# Designing an antibody Fv against an acyl carrier protein

The starting design is an antibody Fv that sits across a largely helical patch of the acyl carrier protein from Candidatus Mesenet. All structures and binding effects here are inferred by computation, not observed.

Target sequence: MAELDAMNESIESRVKEIISNQFKKDINQLSASSTFNDLGADSLDTVEVIMAVEDAFGISISDDDAQKMQNLGDIVKYIEHKSN

Starting design: VH: DVQLQESGPSLVKPSQTLSLTCSVTGDSLKSGSLSWIRKFPGNRLEYMGFVSQKGYTYYNPSLKSRISITRDTSKNQYYLDLNSVTTEDTATYYCANLSLKYWGQGTLVTVSA VL: DIVLTQSPATLSVTPGNSVSLSCRASQSIGNNLHWYQQKSHESPRLLIKYASELESGIPSRFSGSGSGTDFTLSINSVETEDFGMYFCQQSKVLPLTFGGGTKLEIK

A model of the two together, with the target as the first chain:
Amino acid sequence: MAELDAMNESIESRVKEIISNQFKKDINQLSASSTFNDLGADSLDTVEVIMAVEDAFGISISDDDAQKMQNLGDIVKYIEHKSN
Amino acid sequence: DVQLQESGPSLVKPSQTLSLTCSVTGDSLKSGSLSWIRKFPGNRLEYMGFVSQKGYTYYNPSLKSRISITRDTSKNQYYLDLNSVTTEDTATYYCANLSLKYWGQGTLVTVSA
Amino acid sequence: DIVLTQSPATLSVTPGNSVSLSCRASQSIGNNLHWYQQKSHESPRLLIKYASELESGIPSRFSGSGSGTDFTLSINSVETEDFGMYFCQQSKVLPLTFGGGTKLEIK
């Protein structure tokens, strides 16, 4: 439990960095509930974030799964499941 | 400056596969991703899809089973294959970067018996 | 797919006068609307990105406004090199879609 929580915090921090770099937003203004729409992301920004996540974590995200991701927390949860 | 140039046949028979190449010269594409767009007679533009630097693809659902977009990073070339063409596929075909800022000159492909 | 409806289909103007071109989206796209110019025998040229951001190298007589579903491209004091086709394009949702275009022609 504690190990999984610590891993989640690391994953969330890395995802925040990816999103911060893509949108030039202050990482401190991002939370698990931050949505792509709230960030002003369009479909191409979202694709670029998904591709950056795939590269950073060495995973593959299908178009169907990517379409279900609405916020930062959805990305983190997806990475957690893929890491198991 | 980045330069994009489409090449391939200008005439294709119905039921054949339309195959085009986009050559990238000058500066490299920032993301390494490349899009294909076509313009029909009558000025209707249709986004066809893209391929990323890592080989990930998106295809317009209208073309899903007929389209393939691939790349050869060693040659800075990107490829469009459109299977089972009909006269309705007659259009000017463009390659462009992911955000559609840099476009090739376009190449007219006529599908005719 | 998001449908973009441009009006008018053709707009005739005397050089020196100002014009506005309309683009309407079938659903809200925020500011994710871009404007292109295409002259005969040329590829599309990006003019305005994200509804109102002027692309580098584009004359300041071009401007864009709007958000949500209604967008406008304005050209102050039209010049002879401005005649041609104008397309809007949305990037909110894949597939990217284009409007049917407005032809700007000399009156």
């Amino acid at each position: 439990m504690a190990e999984l929580d610590a891993m989640n915090e690391s994953i969330e921090s890395r995802v925040k960095e990816i999103i911060s770099n893509q949108f030039k937003k202050d990482i401190n203004q991002l939370s698990a509930s931050s949505t792509f729409n709230d960030l002003g992301a369009d479909s191409l920004d979202t694709v670029e974030v998904i591709m950056a996540v795939e590269d950073a974590f060495g995973i593959s995200i299908s178009d169907d799964d990517a379409q279900k991701m609405q916020n930062l927390g959805d990305i983190v949860k997806y990475i957690e499941h893929k890491s198991n | 400056d980045v330069q994009l140039q489409e090449s391939g046949p200008s005439l294709v028979k119905p039921s054949q596969t339309l195959s085009l190449t986009c050559s990238v010269t000058g500066d490299s594409l920032k993301s390494g991703s490349l899009s294909w767009i076509r313009k029909f007679p009558g000025n209707r533009l249709e986004y066809m899809g893209f391929v990323s630097q890592k080989g990930y693809t998106y295809y317009n659902p209208s073309l899903k089973s007929r389209i393939s977009i691939t790349r050869d990073t060693s040659k800075n070339q990107y490829y469009l294959d459109l299977n089972s063409v009909t006269t309705e596929d007659t259009a000017t075909y463009y390659c462009a970067n992911l955000s559609l800022k840099y476009w090739g000159q376009g190449t007219l492909v006529t599908v005719s018996a | 797919d998001i449908v973009l409806t441009q009006s008018p289909a053709t707009l005739s103007v005397t050089p020196g006068n100002s014009v506005s071109l309309s683009c309407r989206a079938s659903q809200s796209i925020g500011n994710n609307l871009h404007w292109y110019q295409q002259k005969s025998h040329e590829s599309p040229r990006l003019l305005i990105k994200y509804a109102s951001e002027l692309e580098s190298g584009i004359p300041s007589r071009f401007s864009g406004s709007g958000s949500g579903t209604d967008f406008t491209l304005s050209i102050n004091s039209v010049e002879t090199e401005d005649f041609g086709m104008y397309f809007c394009q949305q990037s909110k949702v894949l597939p990217l879609t284009f409007g049917g275009g407005t032809k700007l022609e000399i009156k």

Binder residues are marked HC (heavy chain) or LC (light chain), and unmarked residues belong to the target. Numbering is sequential along each chain.

The light chain grips the start of a target helix. LC Y50 and LC S91 hydrogen-bond to D42, while the backbones of LC S91 and LC K92 bond to S43. Further along, LC L96 and HC L98 cover L44, HC F50 meets V47, and HC S52 rests against M51. Each variant is built from the best design so far, the incumbent.

## Variant 1

Problem: Give a verdict on HC S33→K / HC T57→L / LC S91→R: is predicted binding tighter, looser or the same?

Solution: Looser, in the prediction, so the incumbent stays. HC S33 and HC T57 only graze M51 and D63, respectively, but LC S91 nestles against D42 and S43. Arginine may be too bulky there despite its complementary charge. The variant has no reliable placement, and the three effects cannot be separated.

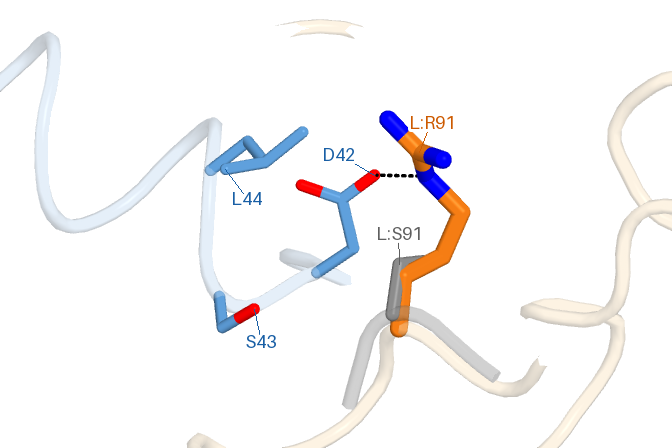
LC S91→R beside target D42, S43 and L44, with the old side chain gray, the new one orange and target residues blue. The close-ups each come from a single predicted structure, whose polar contacts are dashed; the discussion ignores those that don't recur across predictions.

## Variant 2

Problem: Evaluate HC S52→K: is it modelled as a better, worse or equivalent binder?

Solution: It is modelled as roughly equivalent and is not kept. Lysine lies against M51 as serine does, and HC S31 gains contact with that methionine. The new charge finds no acidic partner in this pose, which may explain the lack of benefit.

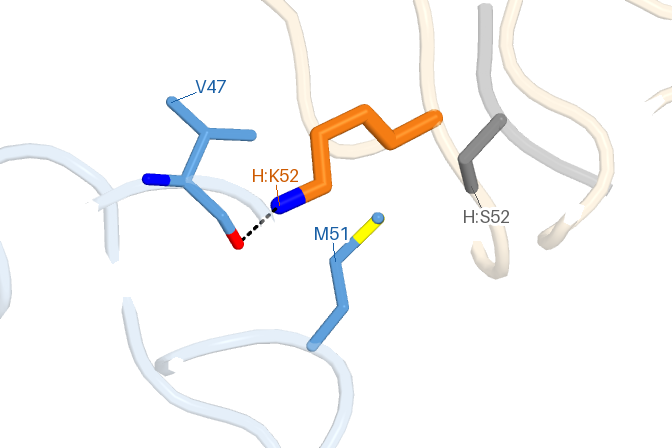
HC S52→K with target V47 and M51.

## Variant 3

Problem: Does LC V93→L affect predicted binding?

Solution: It doesn't appear to, and the incumbent stands. Either side chain only brushes S43, so a slightly longer hydrocarbon probably buries little extra surface.

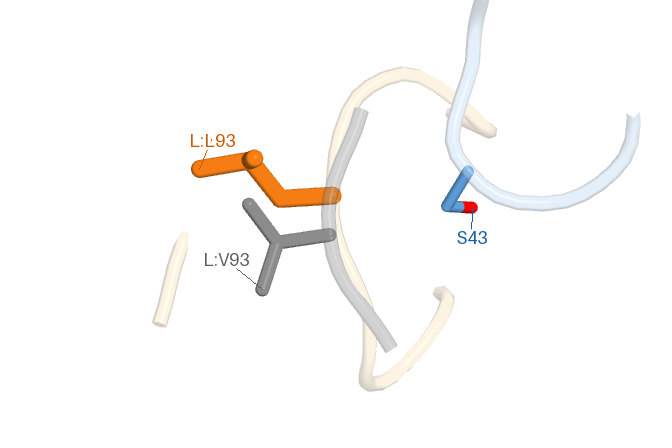
LC V93→L near target S43.

## Variant 4

Problem: Is HC F50→W / HC T57→Y / LC N32→H expected to be a stronger binder?

Solution: No, it is expected to be far weaker and is dropped. In the incumbent, HC F50 covers V47, LC N32 leans on D42, and HC T57 skims D63. All three replacements are larger and might crowd the interface, but without a trustworthy pose the cause stays open.

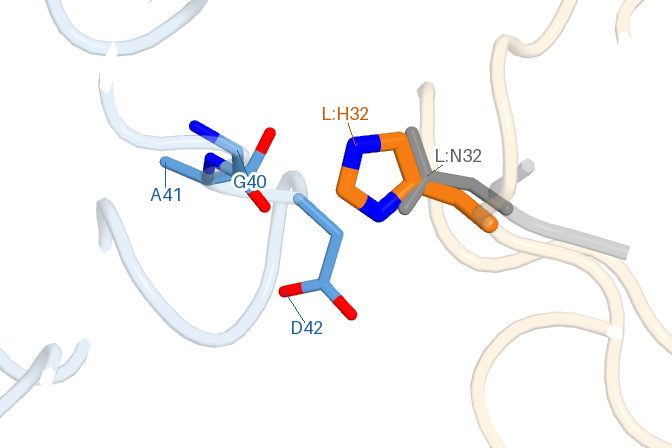
LC N32→H beside target G40, A41 and D42.

## Variant 5

Problem: Is computed binding tighter or looser after HC L98→N / LC S91→N / LC K92→H?

Solution: Computed binding is much looser, and the incumbent remains. HC L98, in CDR-H3, lies against L44 and E48, and asparagine would offer less nonpolar surface. The other mutations alter the CDR-L3 segment that hydrogen-bonds to N37, D42 and S43. Either disturbance could matter, though the new contacts cannot be assigned reliably.

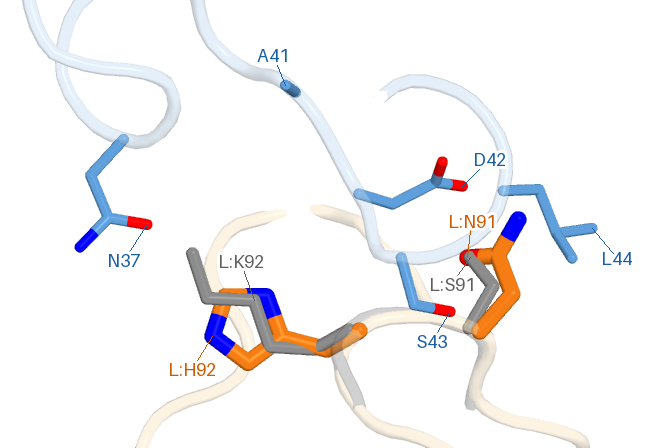
LC S91→N / LC K92→H overlaid on the earlier design's pose, with target N37, D42, S43 and L44.

## Variant 6

Problem: Does LC L96→F bring stronger predicted binding than the incumbent's?

Solution: No, predicted binding weakens, and leucine stays. It sits against L44, whereas the phenylalanine variant finds no convincing position. Both side chains are hydrophobic, so shape is the likely issue: a rigid ring may not fit where a branched chain does.

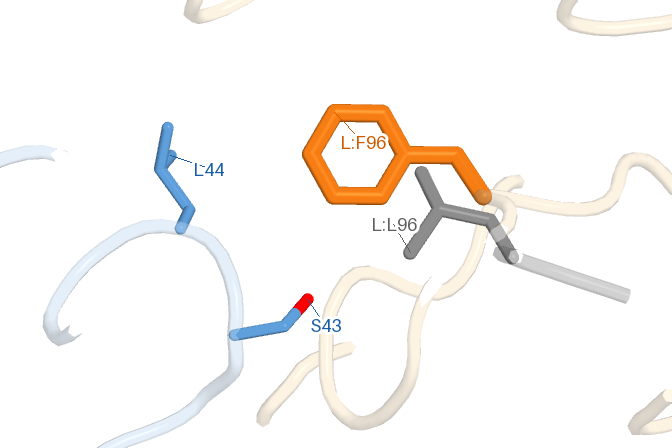
LC L96→F with target S43 and L44.

## Variant 7

Problem: Give a verdict on LC V93→I: tighter, looser or the same in the model?

Solution: About the same in the model, so valine stays. Isoleucine makes the same glancing contact with S43. With valine, leucine and isoleucine faring alike, the exact shape here seems unimportant.

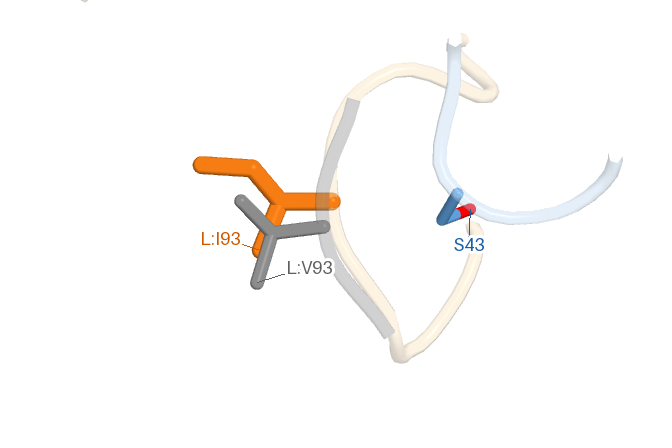
LC V93→I near target S43.

## Variant 8

Problem: Evaluate HC Y56→K / HC S99→T / LC S91→Y: better, worse or equivalent in prediction?

Solution: It is predicted to be a far worse binder and is discarded. Beforehand, HC Y56 hardly reaches E54 and HC S99 hardly reaches L44; afterwards, the pose is uncertain. Tyrosine may overfill the space beside D42 and S43. Every variant replacing LC S91 has lost ground, suggesting a need for a small residue, although none changes it alone.

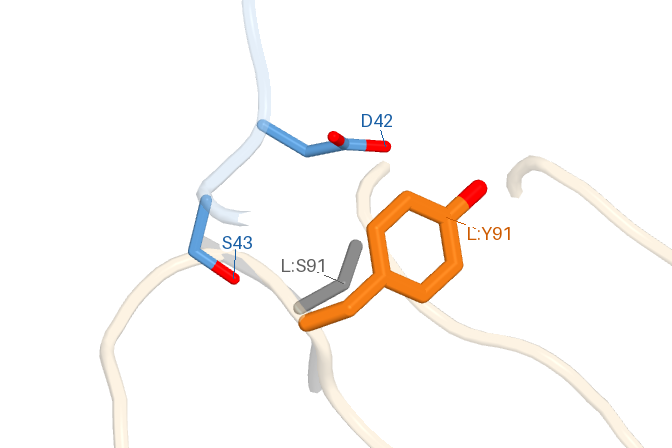
LC S91→Y beside target D42 and S43.

## Variant 9

Problem: Does HC K54→R / LC N32→S / LC K92→Q affect modelled binding?

Solution: It seems to: modelled binding improves, and this becomes the incumbent. Where HC K54 only grazes D55, arginine lies along E54 and hydrogen-bonds to the I59 backbone, a role that suits its broad guanidinium group. LC S32 touches D42 less than asparagine does, while LC Y50 closes against that aspartate. LC Q92 gives up the bond to N37 but keeps the backbone bond to S43. The arginine is a plausible contributor, but no mutation is isolated.

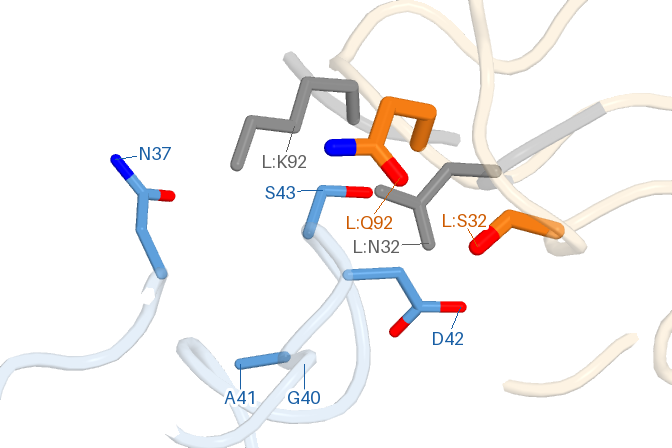
LC K92→Q / LC N32→S with target N37, D42 and S43.

## Variant 10

Problem: Does HC S52→K on this incumbent give a stronger predicted binder?

Solution: Yes, it is predicted to be stronger and is carried forward. Lysine keeps the M51 contact, adding a salt bridge to E54 and a hydrogen bond to the I61 backbone. HC Y56 trades its D63 contacts for S60, I61 and S62, and HC L98 loses contact with E48.

The same mutation is neutral in variant 2. The intervening mutations, perhaps through nearby HC R54, may position the lysine to reach its partners. A mutation's value can depend on its background.

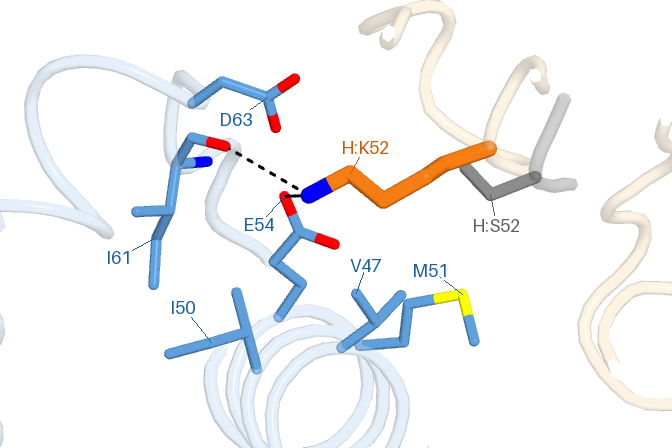
HC S52→K among target M51, E54, I61 and D63.

## Variant 11

Problem: Tighter or looser computed binding after HC L98→M?

Solution: Looser by computation, so leucine is retained. It contacts L44 and V47, whereas methionine contacts V47 and M51, and HC S31 loses its own contact with M51. Covering L44 with a branched side chain appears more useful than reaching further along the helix.

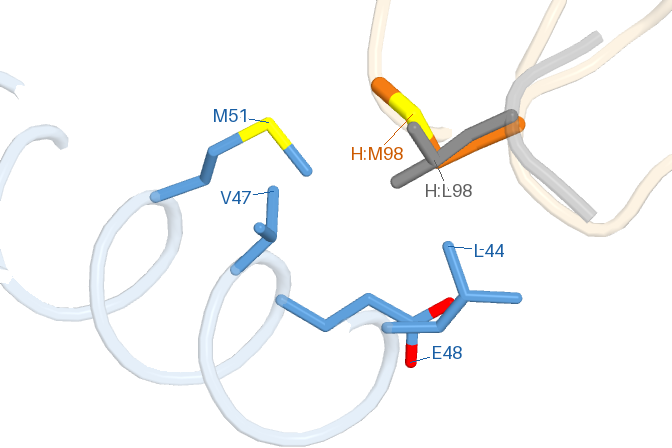
HC L98→M with target L44, V47, E48 and M51.

## Variant 12

Problem: Is HC K52→H expected to bind more strongly than the incumbent?

Solution: No, binding is expected to weaken, and lysine stays. Histidine still meets M51 but lacks the E54 salt bridge and the I61 backbone bond, probably because it is shorter and mostly uncharged. HC L98 regains E48, but HC S31, HC R54 and HC Y56 lose contact with M51, G58 and S60, respectively.

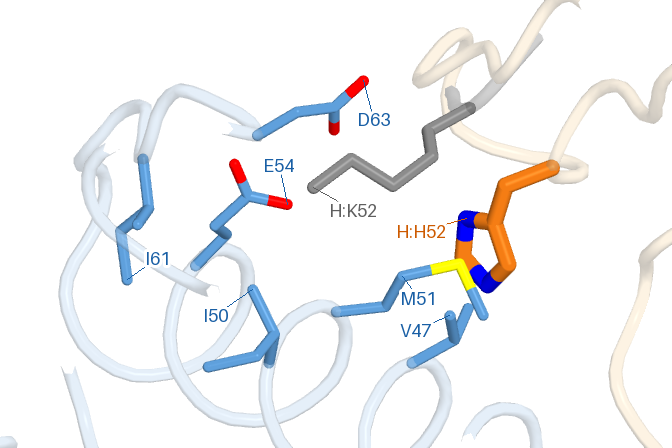
HC K52→H among target M51, E54 and I61.

## Variant 13

Problem: Give a verdict on LC L94→S: tighter, looser or unchanged predicted binding?

Solution: Predicted binding is far looser, and the mutation is rejected. This CDR-L3 leucine presses against S43, and with serine the complex cannot be placed with confidence. Its nonpolar bulk may shelter the nearby backbone hydrogen bonds or support the loop's shape.

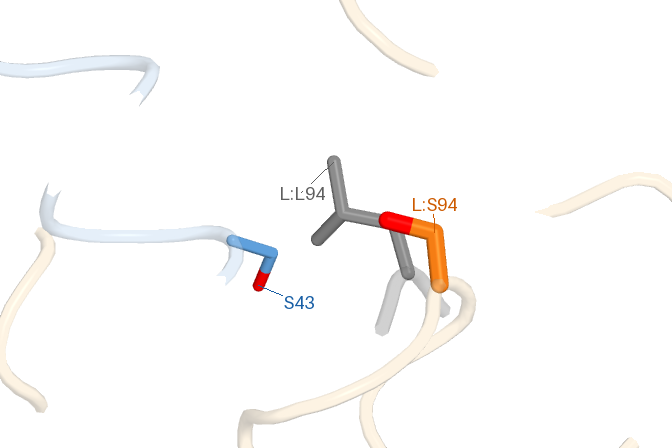
LC L94→S overlaid on the earlier design's pose, beside target S43.

## Variant 14

Problem: Evaluate HC G32→K: a better, worse or equivalent binder in the model?

Solution: A better binder in the model, and the new incumbent. The CDR-H1 glycine has no steady target contact, while lysine forms a salt bridge with D55. HC L98 also regains E48, and HC S31 leaves M51. Pairing with another acidic side chain probably explains the gain.

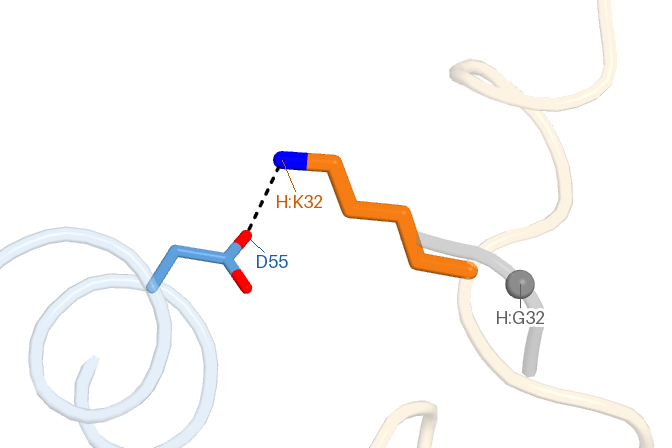
HC G32→K with target D55.

## Variant 15

Problem: Does HC Q53→R / HC Y56→S / LC S52→T affect computed binding?

Solution: It seems to: computed binding improves, and all three are kept. HC R53 settles against D55, which glutamine only brushes. HC S56 exchanges tyrosine's contacts along S60, I61 and S62 for hydrogen bonds to E54 and the I61 backbone, while HC R54 loses its packing against I59. Neither residue at LC 52 steadily touches the target. The heavy-chain mutations are therefore the likelier contributors, but their shares are unknown.

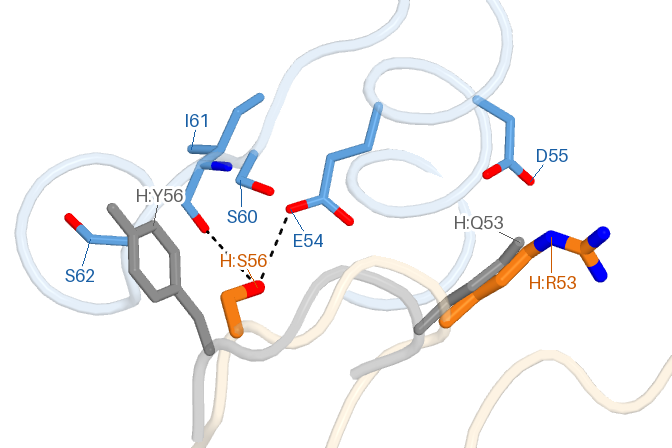
HC Y56→S / HC Q53→R with target E54, D55, S60, I61 and S62.

## The resulting design

Variant 15 is the best overall, with a confidently modelled interface and far better predicted binding than the start. It carries HC G32→K / HC S52→K / HC Q53→R / HC K54→R / HC Y56→S / LC N32→S / LC S52→T / LC K92→Q.

Final sequence: VH: DVQLQESGPSLVKPSQTLSLTCSVTGDSLKSKSLSWIRKFPGNRLEYMGFVKRRGSTYYNPSLKSRISITRDTSKNQYYLDLNSVTTEDTATYYCANLSLKYWGQGTLVTVSA VL: DIVLTQSPATLSVTPGNSVSLSCRASQSIGNSLHWYQQKSHESPRLLIKYATELESGIPSRFSGSGSGTDFTLSINSVETEDFGMYFCQQSQVLPLTFGGGTKLEIK

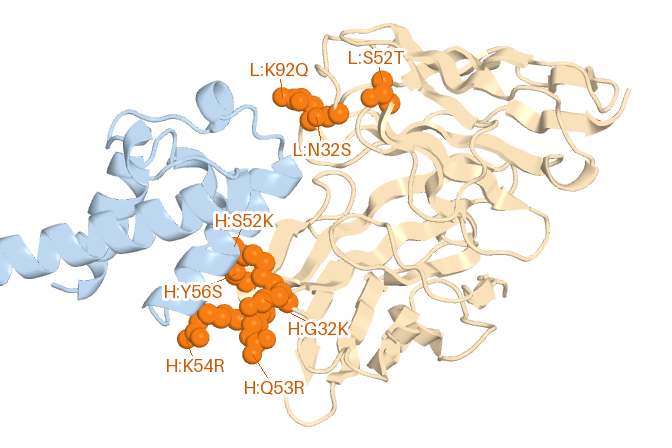
The final complex, with the target pale blue, the binder pale orange and side chains that differ from the start as orange spheres.

## What this target wants

Around D42 and S43, the predictions favor a close fit: hydrogen bonds from LC Y50, a small LC S91 and the LC 92 backbone, with leucine alongside at LC 94. Over L44 and V47, they favor keeping the nonpolar cover of LC L96, HC L98 and HC F50.

Near E54 and D55, they favor long, positive side chains and hydrogen-bond donors. Lysines at HC 52 and HC 32 have support from single mutations, although the first depends on its background and the second's salt bridge is not evident in the final interface. HC R53, HC R54 and HC S56 fit the same pattern but are supported only in combinations.

The predictions argue against serine at LC 94, phenylalanine at LC 96, methionine at HC 98 and histidine at HC 52. Less directly, they discourage enlarging LC S91. Swapping similar aliphatic residues at LC 93 is expected to change little.